# Fitting a nanobody to a crystallin-like domain

An arginine sits near the end of a target strand, offering a positive tip for salt bridges and a long stem for nonpolar contact. The target is a Streptomyces killer toxin-like beta/gamma crystallin domain-containing protein from Crossiella, possibly just one domain of it.

Target: MSTRVLTVLAMSAVSLGTVSVAPAFAINEIGALECNNPVWVDKYFIIGIRNNDGGFKRCFANAGERSLDQPGVTNFSSGNNKGWFEYEPGDGSRYRHSFGKNQSKYQRYGAVVKIHIDR

Starting nanobody: QVQLVESGGGLVQVGGSLRLSCVVSGSVKDLGIMGWYRQAPGKRREMVADIDIFEDPKYAGSVKGRFTISRDNAKKTSYLQMNNVKPEDTGVYYCRLFNFDDYWGQGTQVTVSS

This is the structural model for those sequences.
Amino acid sequence: MSTRVLTVLAMSAVSLGTVSVAPAFAINEIGALECNNPVWVDKYFIIGIRNNDGGFKRCFANAGERSLDQPGVTNFSSGNNKGWFEYEPGDGSRYRHSFGKNQSKYQRYGAVVKIHIDR
Amino acid sequence: QVQLVESGGGLVQVGGSLRLSCVVSGSVKDLGIMGWYRQAPGKRREMVADIDIFEDPKYAGSVKGRFTISRDNAKKTSYLQMNNVKPEDTGVYYCRLFNFDDYWGQGTQVTVSS
Repeated sequence: MSTRVLTVLAMSAVSLGTVSVAPAFAINEIGALECNNPVWVDKYFIIGIRNNDGGFKRCFANAGERSLDQPGVTNFSSGNNKGWFEYEPGDGSRYRHSFGKNQSKYQRYGAVVKIHIDR
Repeated sequence: QVQLVESGGGLVQVGGSLRLSCVVSGSVKDLGIMGWYRQAPGKRREMVADIDIFEDPKYAGSVKGRFTISRDNAKKTSYLQMNNVKPEDTGVYYCRLFNFDDYWGQGTQVTVSS
């Protein structure tokens, strides 16, 4: 009945505040096929990960901010992006690394927990 | 172009030793994780060992204590020292280089005979 629509509207009021900010400010993660396509590799912010099955990468695009929990990060490449990421190397502290365009670095970052890409 | 060239494969007796090498040729911006994988007939490709740029190795449980991975960054080369080989070590061994792209060699056959 129409009362269920009102429940959705109450959720939408909270969601409107969150949805207009969160989706518009959430970084897009790029699927593995496009992430591995060499034509696009210079566009993305990329983190390299080492795990027990070898290594892999995760690619991100568009301005915004995203929380995650990716352990095993050993490198990044910023591509055509400026911003920062936060990481926890396992010493009990959280650090922030700021980056400009076309930067890369190998470091035992440990867990990457937040990414921010500037407009 | 980046190419990975394996060498050192061949026939080895059970309990013997063999050393595999993988040379990265061409222009790479960074060396990353260098690894060795193997595939036996009728089986899926499995990780054998890898080593990151910090020279921290990892091994599959089946090869721990018998195999040693190392790298020489100046020569852009990884090595897999295979000691005390067993029949189950038979297969095609592939080297892998992962930095921001993923590169594979063509493979080298290792055959363990009694």

Every structure and binding effect here comes from computer prediction, not measurement. Numbering runs sequentially along each chain rather than by an antibody scheme.

That arginine is the target's Arg50, and it faces the binder's CDR2 loop. Each step mutates the running best, initially the starting nanobody, and is compared with it.

## Gly32→Ser

Is the Gly32→Ser variant better, worse or the same at binding?

Prediction: About the same, so it is not kept.

In CDR1, glycine only grazes target Tyr106. Serine hydrogen-bonds to target Asn75, as binder Asn99 now does, but binder Phe98 loses touch with target Lys57. These changes may cancel.

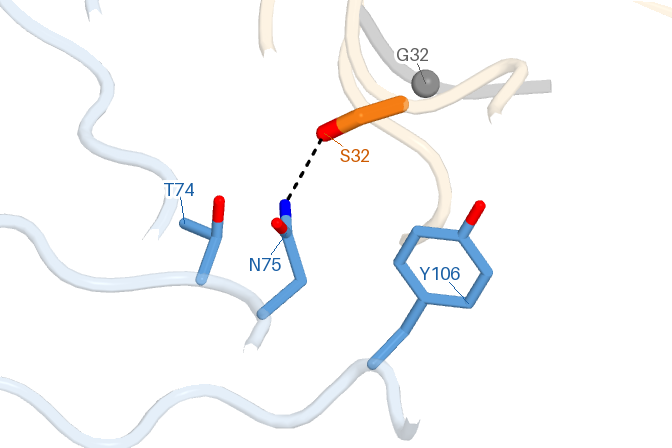
Gly32→Ser near target Thr74, Asn75 and Tyr106, with the old side chain gray, the new one orange and target residues blue. Throughout, dashed lines are the polar contacts of just the one model drawn; the text follows the consensus of the predictions, so the two can differ.

## Asp56→Gln

Does Asp56→Gln weaken or strengthen binding?

Prediction: It weakens binding and is dropped.

This CDR2 position keeps its backbone hydrogen bond with target Arg50, but its salt bridge to target Arg108 becomes a hydrogen bond. The lost charge probably outweighs a new contact between binder Phe100 and target Tyr106.

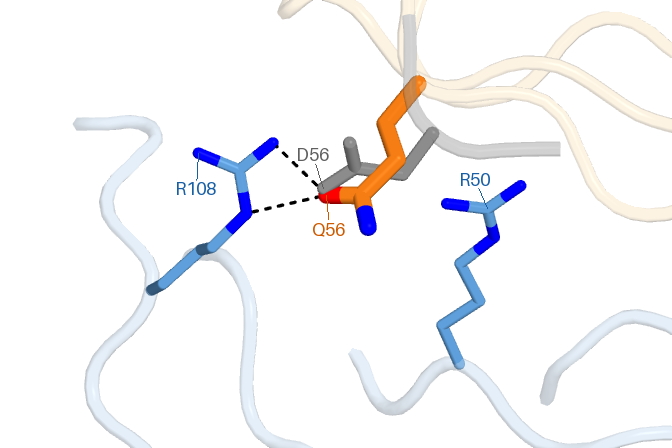
Asp56→Gln with target Arg50 and Arg108.

## Ile33→Gly

Does Ile33→Gly leave affinity intact?

Prediction: Yes, roughly. The running best stays.

Removing this CDR1 side chain gives up contact with target Arg50, and binder Phe98 loses contacts too. Gains elsewhere, including a hydrogen bond from binder Asp30 to target Ser104, may compensate.

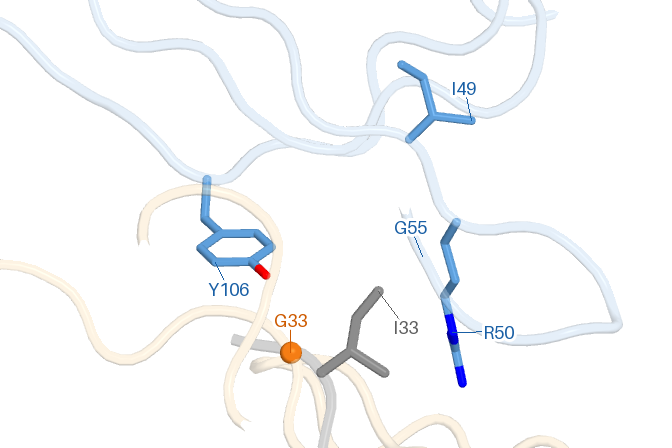
Ile33→Gly with target Ile49, Arg50, Gly55 and Tyr106.

## Leu31→Asp and Asp56→Phe

What do Leu31→Asp and Asp56→Phe do to affinity?

Prediction: They lower it and are discarded.

Leu31, in CDR1, only brushed target Tyr106, while Asp56 paired with target Arg108. Losing that salt bridge would echo the glutamine result, but the variant cannot be placed reliably and either mutation could be responsible.

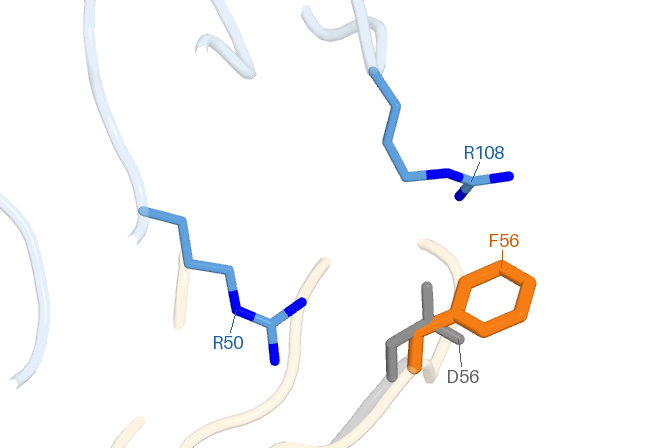
Asp56→Phe with target Arg50 and Arg108.

## Gly32→Ser and Ile51→Leu

With Gly32→Ser and Ile51→Leu, is binding better, worse or the same?

Prediction: Far worse, and neither is kept.

No dependable binding arrangement emerges. Serine alone was neutral, which points to Leu51 or the combination. Ile51 hardly reaches target Arg50, so contacts do not explain this; it may support CDR2's shape.

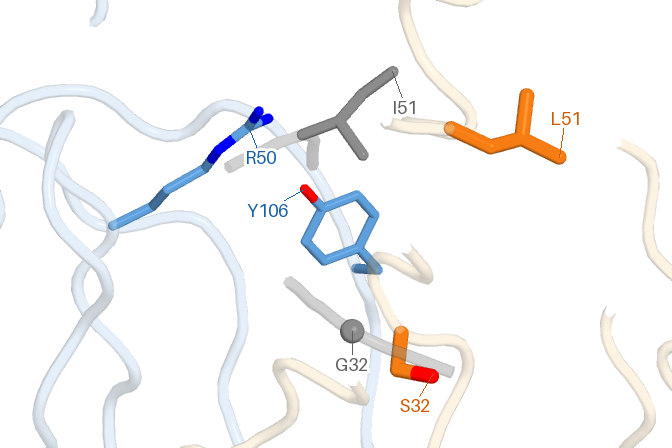
Gly32→Ser and Ile51→Leu with target Arg50 and Tyr106.

## Asp52→Asn and Pro57→Val

Do Asp52→Asn and Pro57→Val weaken or strengthen binding?

Prediction: They weaken it greatly and are dropped.

Asp52 lay against target Arg50 in a salt bridge, while Pro57 only skimmed that arginine. The variant's position is uncertain. Losing the charge, proline's rigidity or both could unsettle CDR2.

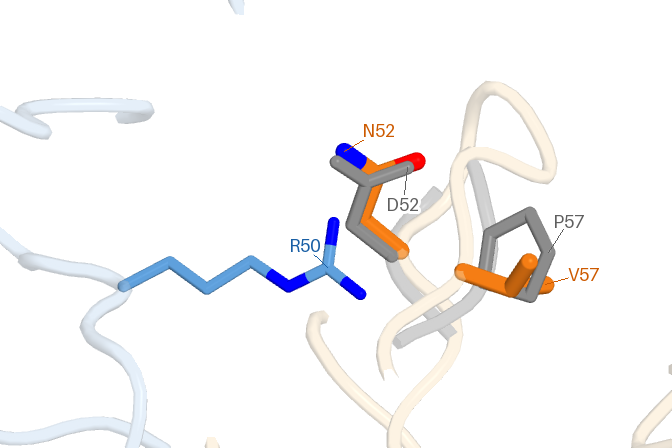
Asp52→Asn and Pro57→Val laid onto the earlier design's pose, with target Arg50.

## Asp50→Gln

Does affinity survive Asp50→Gln?

Prediction: No, it drops sharply, so aspartate stays.

Binder Asp50, in CDR2, holds target Arg50 through a salt bridge and a backbone hydrogen bond. With the longer, neutral glutamine, no convincing complex is modelled, suggesting that this charge pair anchors the interface.

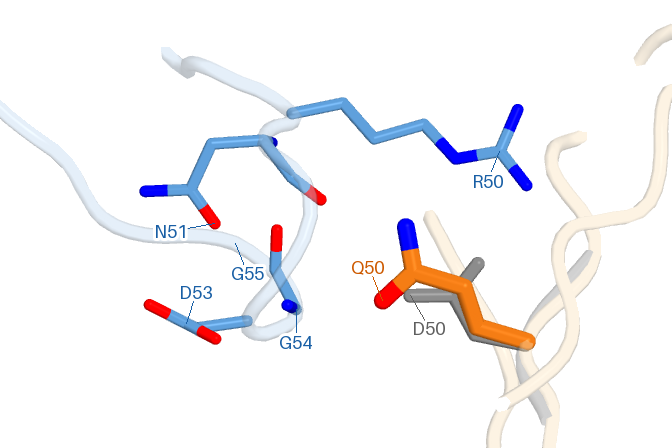
Asp50→Gln laid onto the earlier design's pose, with target Arg50, Asn51, Asp53, Gly54 and Gly55.

## Lys58→Arg and Phe98→Trp

What do Lys58→Arg and Phe98→Trp do to affinity?

Prediction: They raise it greatly, giving a new running best.

In CDR2, Arg58 still lies against the like-charged target Arg50, but also touches target Asn52 and hydrogen-bonds to the backbone of target Asn51. In CDR3, Trp98 keeps phenylalanine's contacts with target Gly48, Gly55, Phe56 and Lys57, adding a hydrogen bond to the Gly55 backbone. Glycines leave a strand exposed, which may suit a broad ring.

Binder Phe100 also gains contact with target Ile47 and Gly48, and binder Asp30 hydrogen-bonds to target Tyr106. Neither mutation can be credited alone.

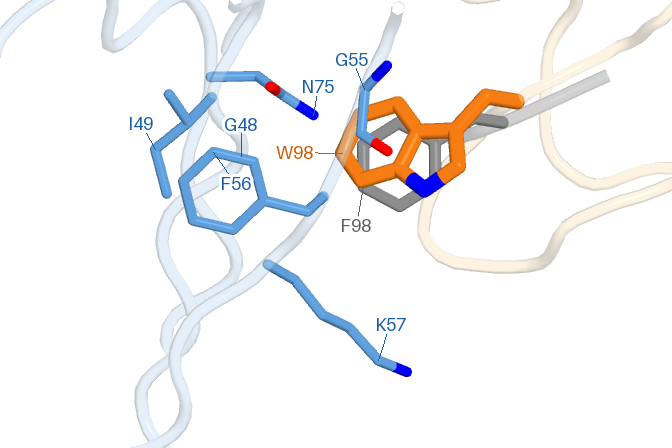
Phe98→Trp with target Gly48, Ile49, Gly55, Phe56, Lys57 and Asn75.

## Asp52→Asn and Phe100→Leu

Is the variant with Asp52→Asn and Phe100→Leu better, worse or the same?

Prediction: Far worse, so it is set aside.

It finds no trustworthy fit. Asparagine cannot form the salt bridge to target Arg50, and leucine removes a CDR3 ring nestled among target Ile46 to Gly48, Lys57 and Asn75 to Ser77. Either loss could matter.

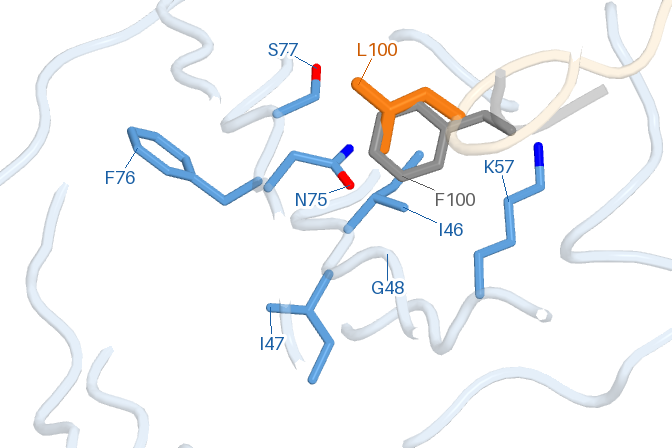
Phe100→Leu with target Ile46, Ile47, Gly48, Lys57, Asn75, Phe76 and Ser77.

## Phe54→Leu and Phe100→Met

Do Phe54→Leu and Phe100→Met weaken or strengthen binding?

Prediction: They weaken it severely and are not kept.

In CDR2, Phe54 covered target Thr74, Tyr106, Gln107 and Arg108; leucine reaches only Arg108. Met100 gives up side-chain contact with target Gly48 and Lys57. New salt bridges from binder Asp52 and Asp56 apparently cannot replace the lost aromatic surface.

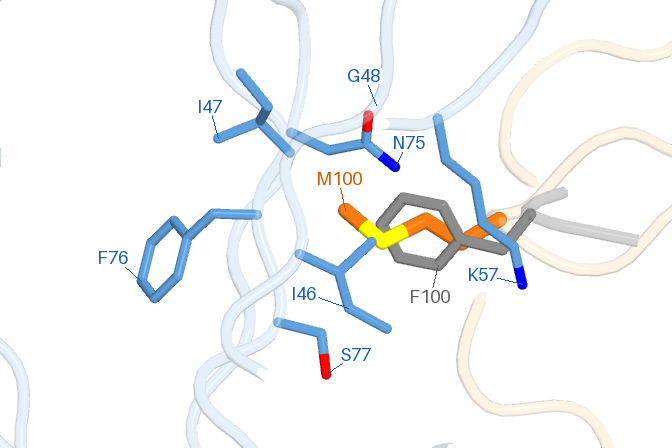
Phe100→Met with target Ile46, Ile47, Gly48, Lys57, Asn75, Phe76 and Ser77.

## Ile33→Leu

Does Ile33→Leu leave affinity intact?

Prediction: Affinity actually increases, and this becomes the running best.

Leucine keeps the contact with target Arg50 and also reaches Gly54 in the adjoining target loop. Since glycine was tolerated here, isoleucine probably added little, whereas leucine's branch, farther from the backbone, may fit more snugly.

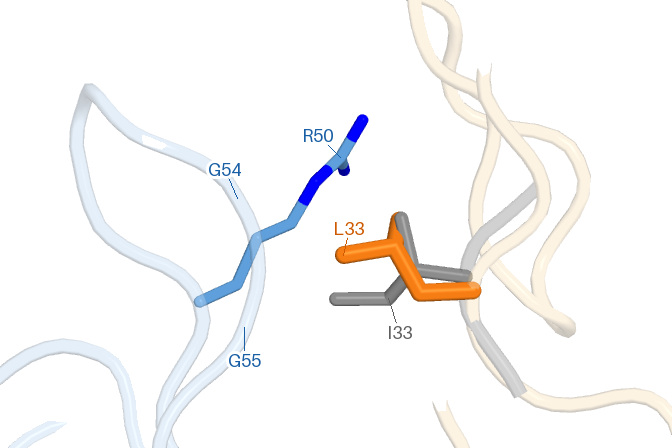
Ile33→Leu with target Arg50, Gly54 and Gly55.

## Leu33→Gln

What does Leu33→Gln do to affinity?

Prediction: It lowers it steeply, so leucine stays.

Leucine rested against target Arg50 and Gly54; with glutamine, the binder has no clear placement. Burying a polar amide here may cost more than leaving the space empty.

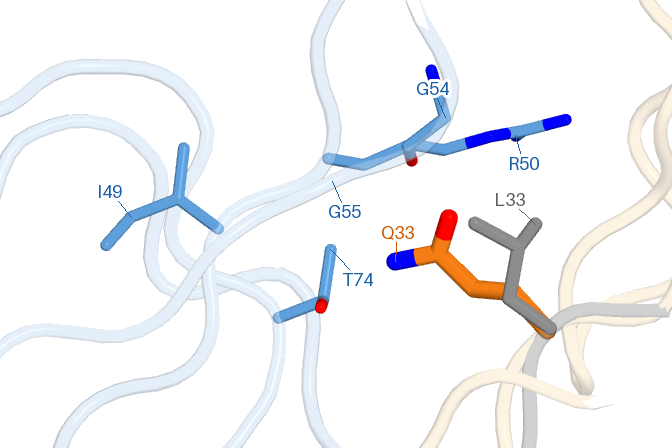
Leu33→Gln with target Ile49, Arg50, Gly54, Gly55 and Thr74.

## Pro57→Lys and Trp98→Phe

With Pro57→Lys and Trp98→Phe, is binding better, worse or the same?

Prediction: Far worse, and both are dropped.

Lys57 in the binder, like proline, scarcely meets target Arg50. Phe98 touches the same residues as tryptophan, but binder Phe100 loses side-chain contact with target Ile47, Gly48 and Lys57. Tryptophan may help seat that neighbouring ring, though replacing proline could also be responsible.

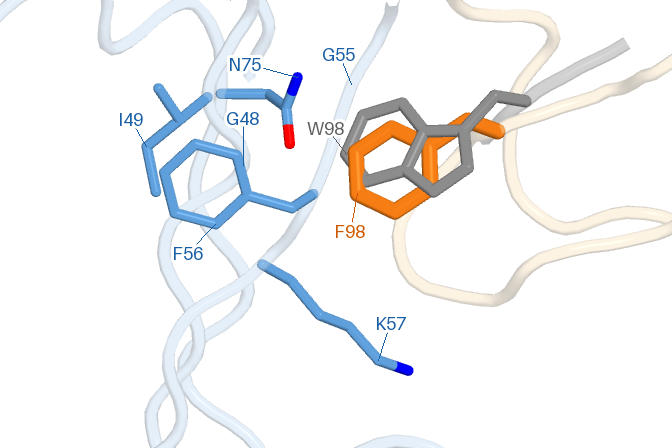
Trp98→Phe with target Gly48, Ile49, Gly55, Phe56, Lys57 and Asn75.

## Asp50→Lys

Does Asp50→Lys weaken or strengthen binding?

Prediction: It weakens binding drastically and is discarded.

A positive charge replaces the salt-bridge partner of target Arg50, and no credible complex results. Repulsion is plausible, but neutral glutamine also fared badly, so losing the acid may be enough.

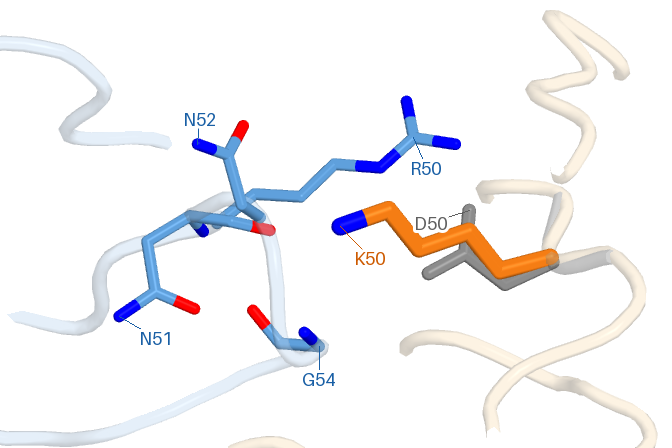
Asp50→Lys laid onto the earlier design's pose, with target Arg50, Asn51, Asn52 and Gly54.

## Phe54→Ile

Does affinity hold up under Phe54→Ile?

Prediction: No, it falls a long way, so phenylalanine stays.

Like leucine earlier, isoleucine touches target Arg108 but misses Thr74, Tyr106 and Gln107. Binder Asp30 also loses its hydrogen bond to target Tyr106, though binder Asp56 gains a salt bridge to target Arg50. This patch seems to need a ring's reach.

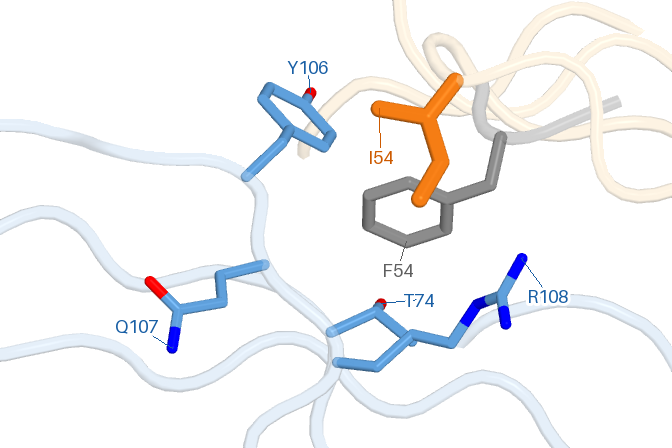
Phe54→Ile with target Thr74, Tyr106, Gln107 and Arg108.

## Ile53→Arg

What does Ile53→Arg do to affinity?

Prediction: It lowers it greatly and is not kept.

Both CDR2 side chains lie against target Tyr106, but with arginine, binder Phe54 loses target Thr74. That small change hardly explains the drop; added positive charge on a loop facing target arginines may contribute.

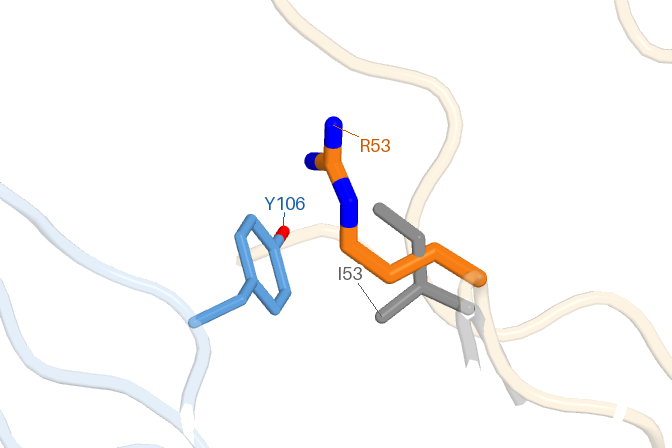
Ile53→Arg with target Tyr106.

## Phe100→Tyr

Is the Phe100→Tyr variant better, worse or the same?

Prediction: Far worse, so the running best stands.

Tyrosine keeps the backbone hydrogen bond with target Lys57 and gains one to the backbone of target Phe76. However, its ring no longer touches target Ile46, Ile47, Gly48 or Lys57, and binder Phe54 loses target Thr74. The hydroxyl probably draws the ring from its nonpolar seat.

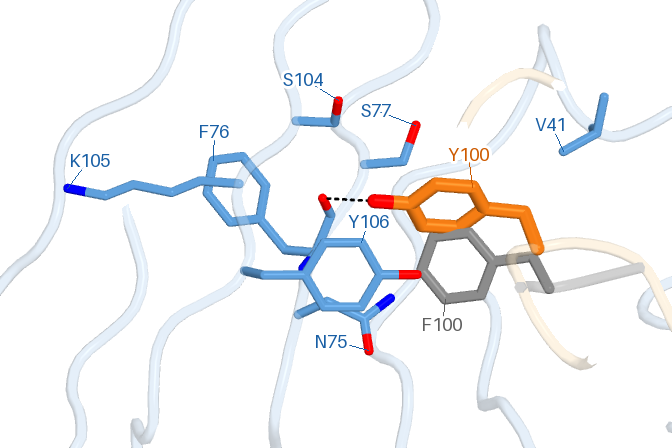
Phe100→Tyr with target Val41, Asn75, Phe76, Ser77, Ser104, Lys105 and Tyr106.

## The resulting design

The overall best carries Ile33→Leu, Lys58→Arg and Phe98→Trp. Its interface is confidently modelled, and it is predicted to bind far better than the start.

Final nanobody: QVQLVESGGGLVQVGGSLRLSCVVSGSVKDLGLMGWYRQAPGKRREMVADIDIFEDPRYAGSVKGRFTISRDNAKKTSYLQMNNVKPEDTGVYYCRLWNFDDYWGQGTQVTVSS

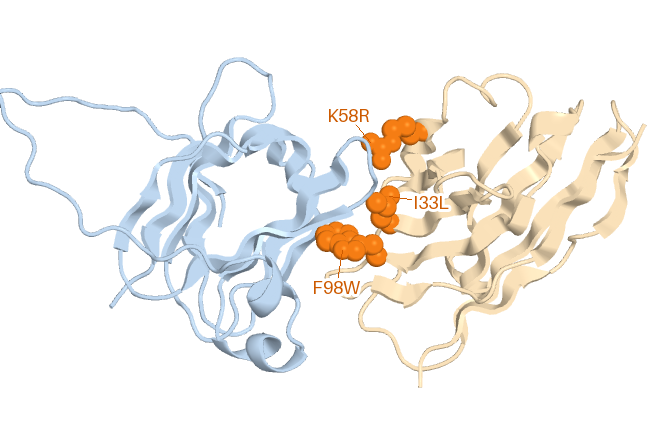
The whole final complex, with the target pale blue, the binder pale orange and side chains that differ from the start as orange spheres.

## What this target wants

The predictions favor acids facing the target's arginines: binder Asp50 and Asp52 at Arg50, and Asp56 at Arg108, although Asp52 was never changed alone. They also favor nonpolar side chains nearby, with binder Leu33 against target Arg50 and Gly54, and binder Ile53 against target Tyr106.

Aromatic rings carry much of the remaining modelled interface. Binder Phe54 spans target Thr74 and Tyr106 to Arg108, while Phe100 sits among the target strands around Ile47 and Phe76. Binder Trp98, over target Gly48 and Gly55, is favored together with Arg58, which reaches the backbone of target Asn51.

The predictions argue against removing those acids, placing glutamine at binder position 33 or arginine at 53, and trading either phenylalanine for an aliphatic side chain. They also advise caution with binder Ile51 and Pro57, despite their slight contact. Finally, avoid buying a hydrogen bond at the expense of a well-seated ring, as tyrosine at position 100 appears to do.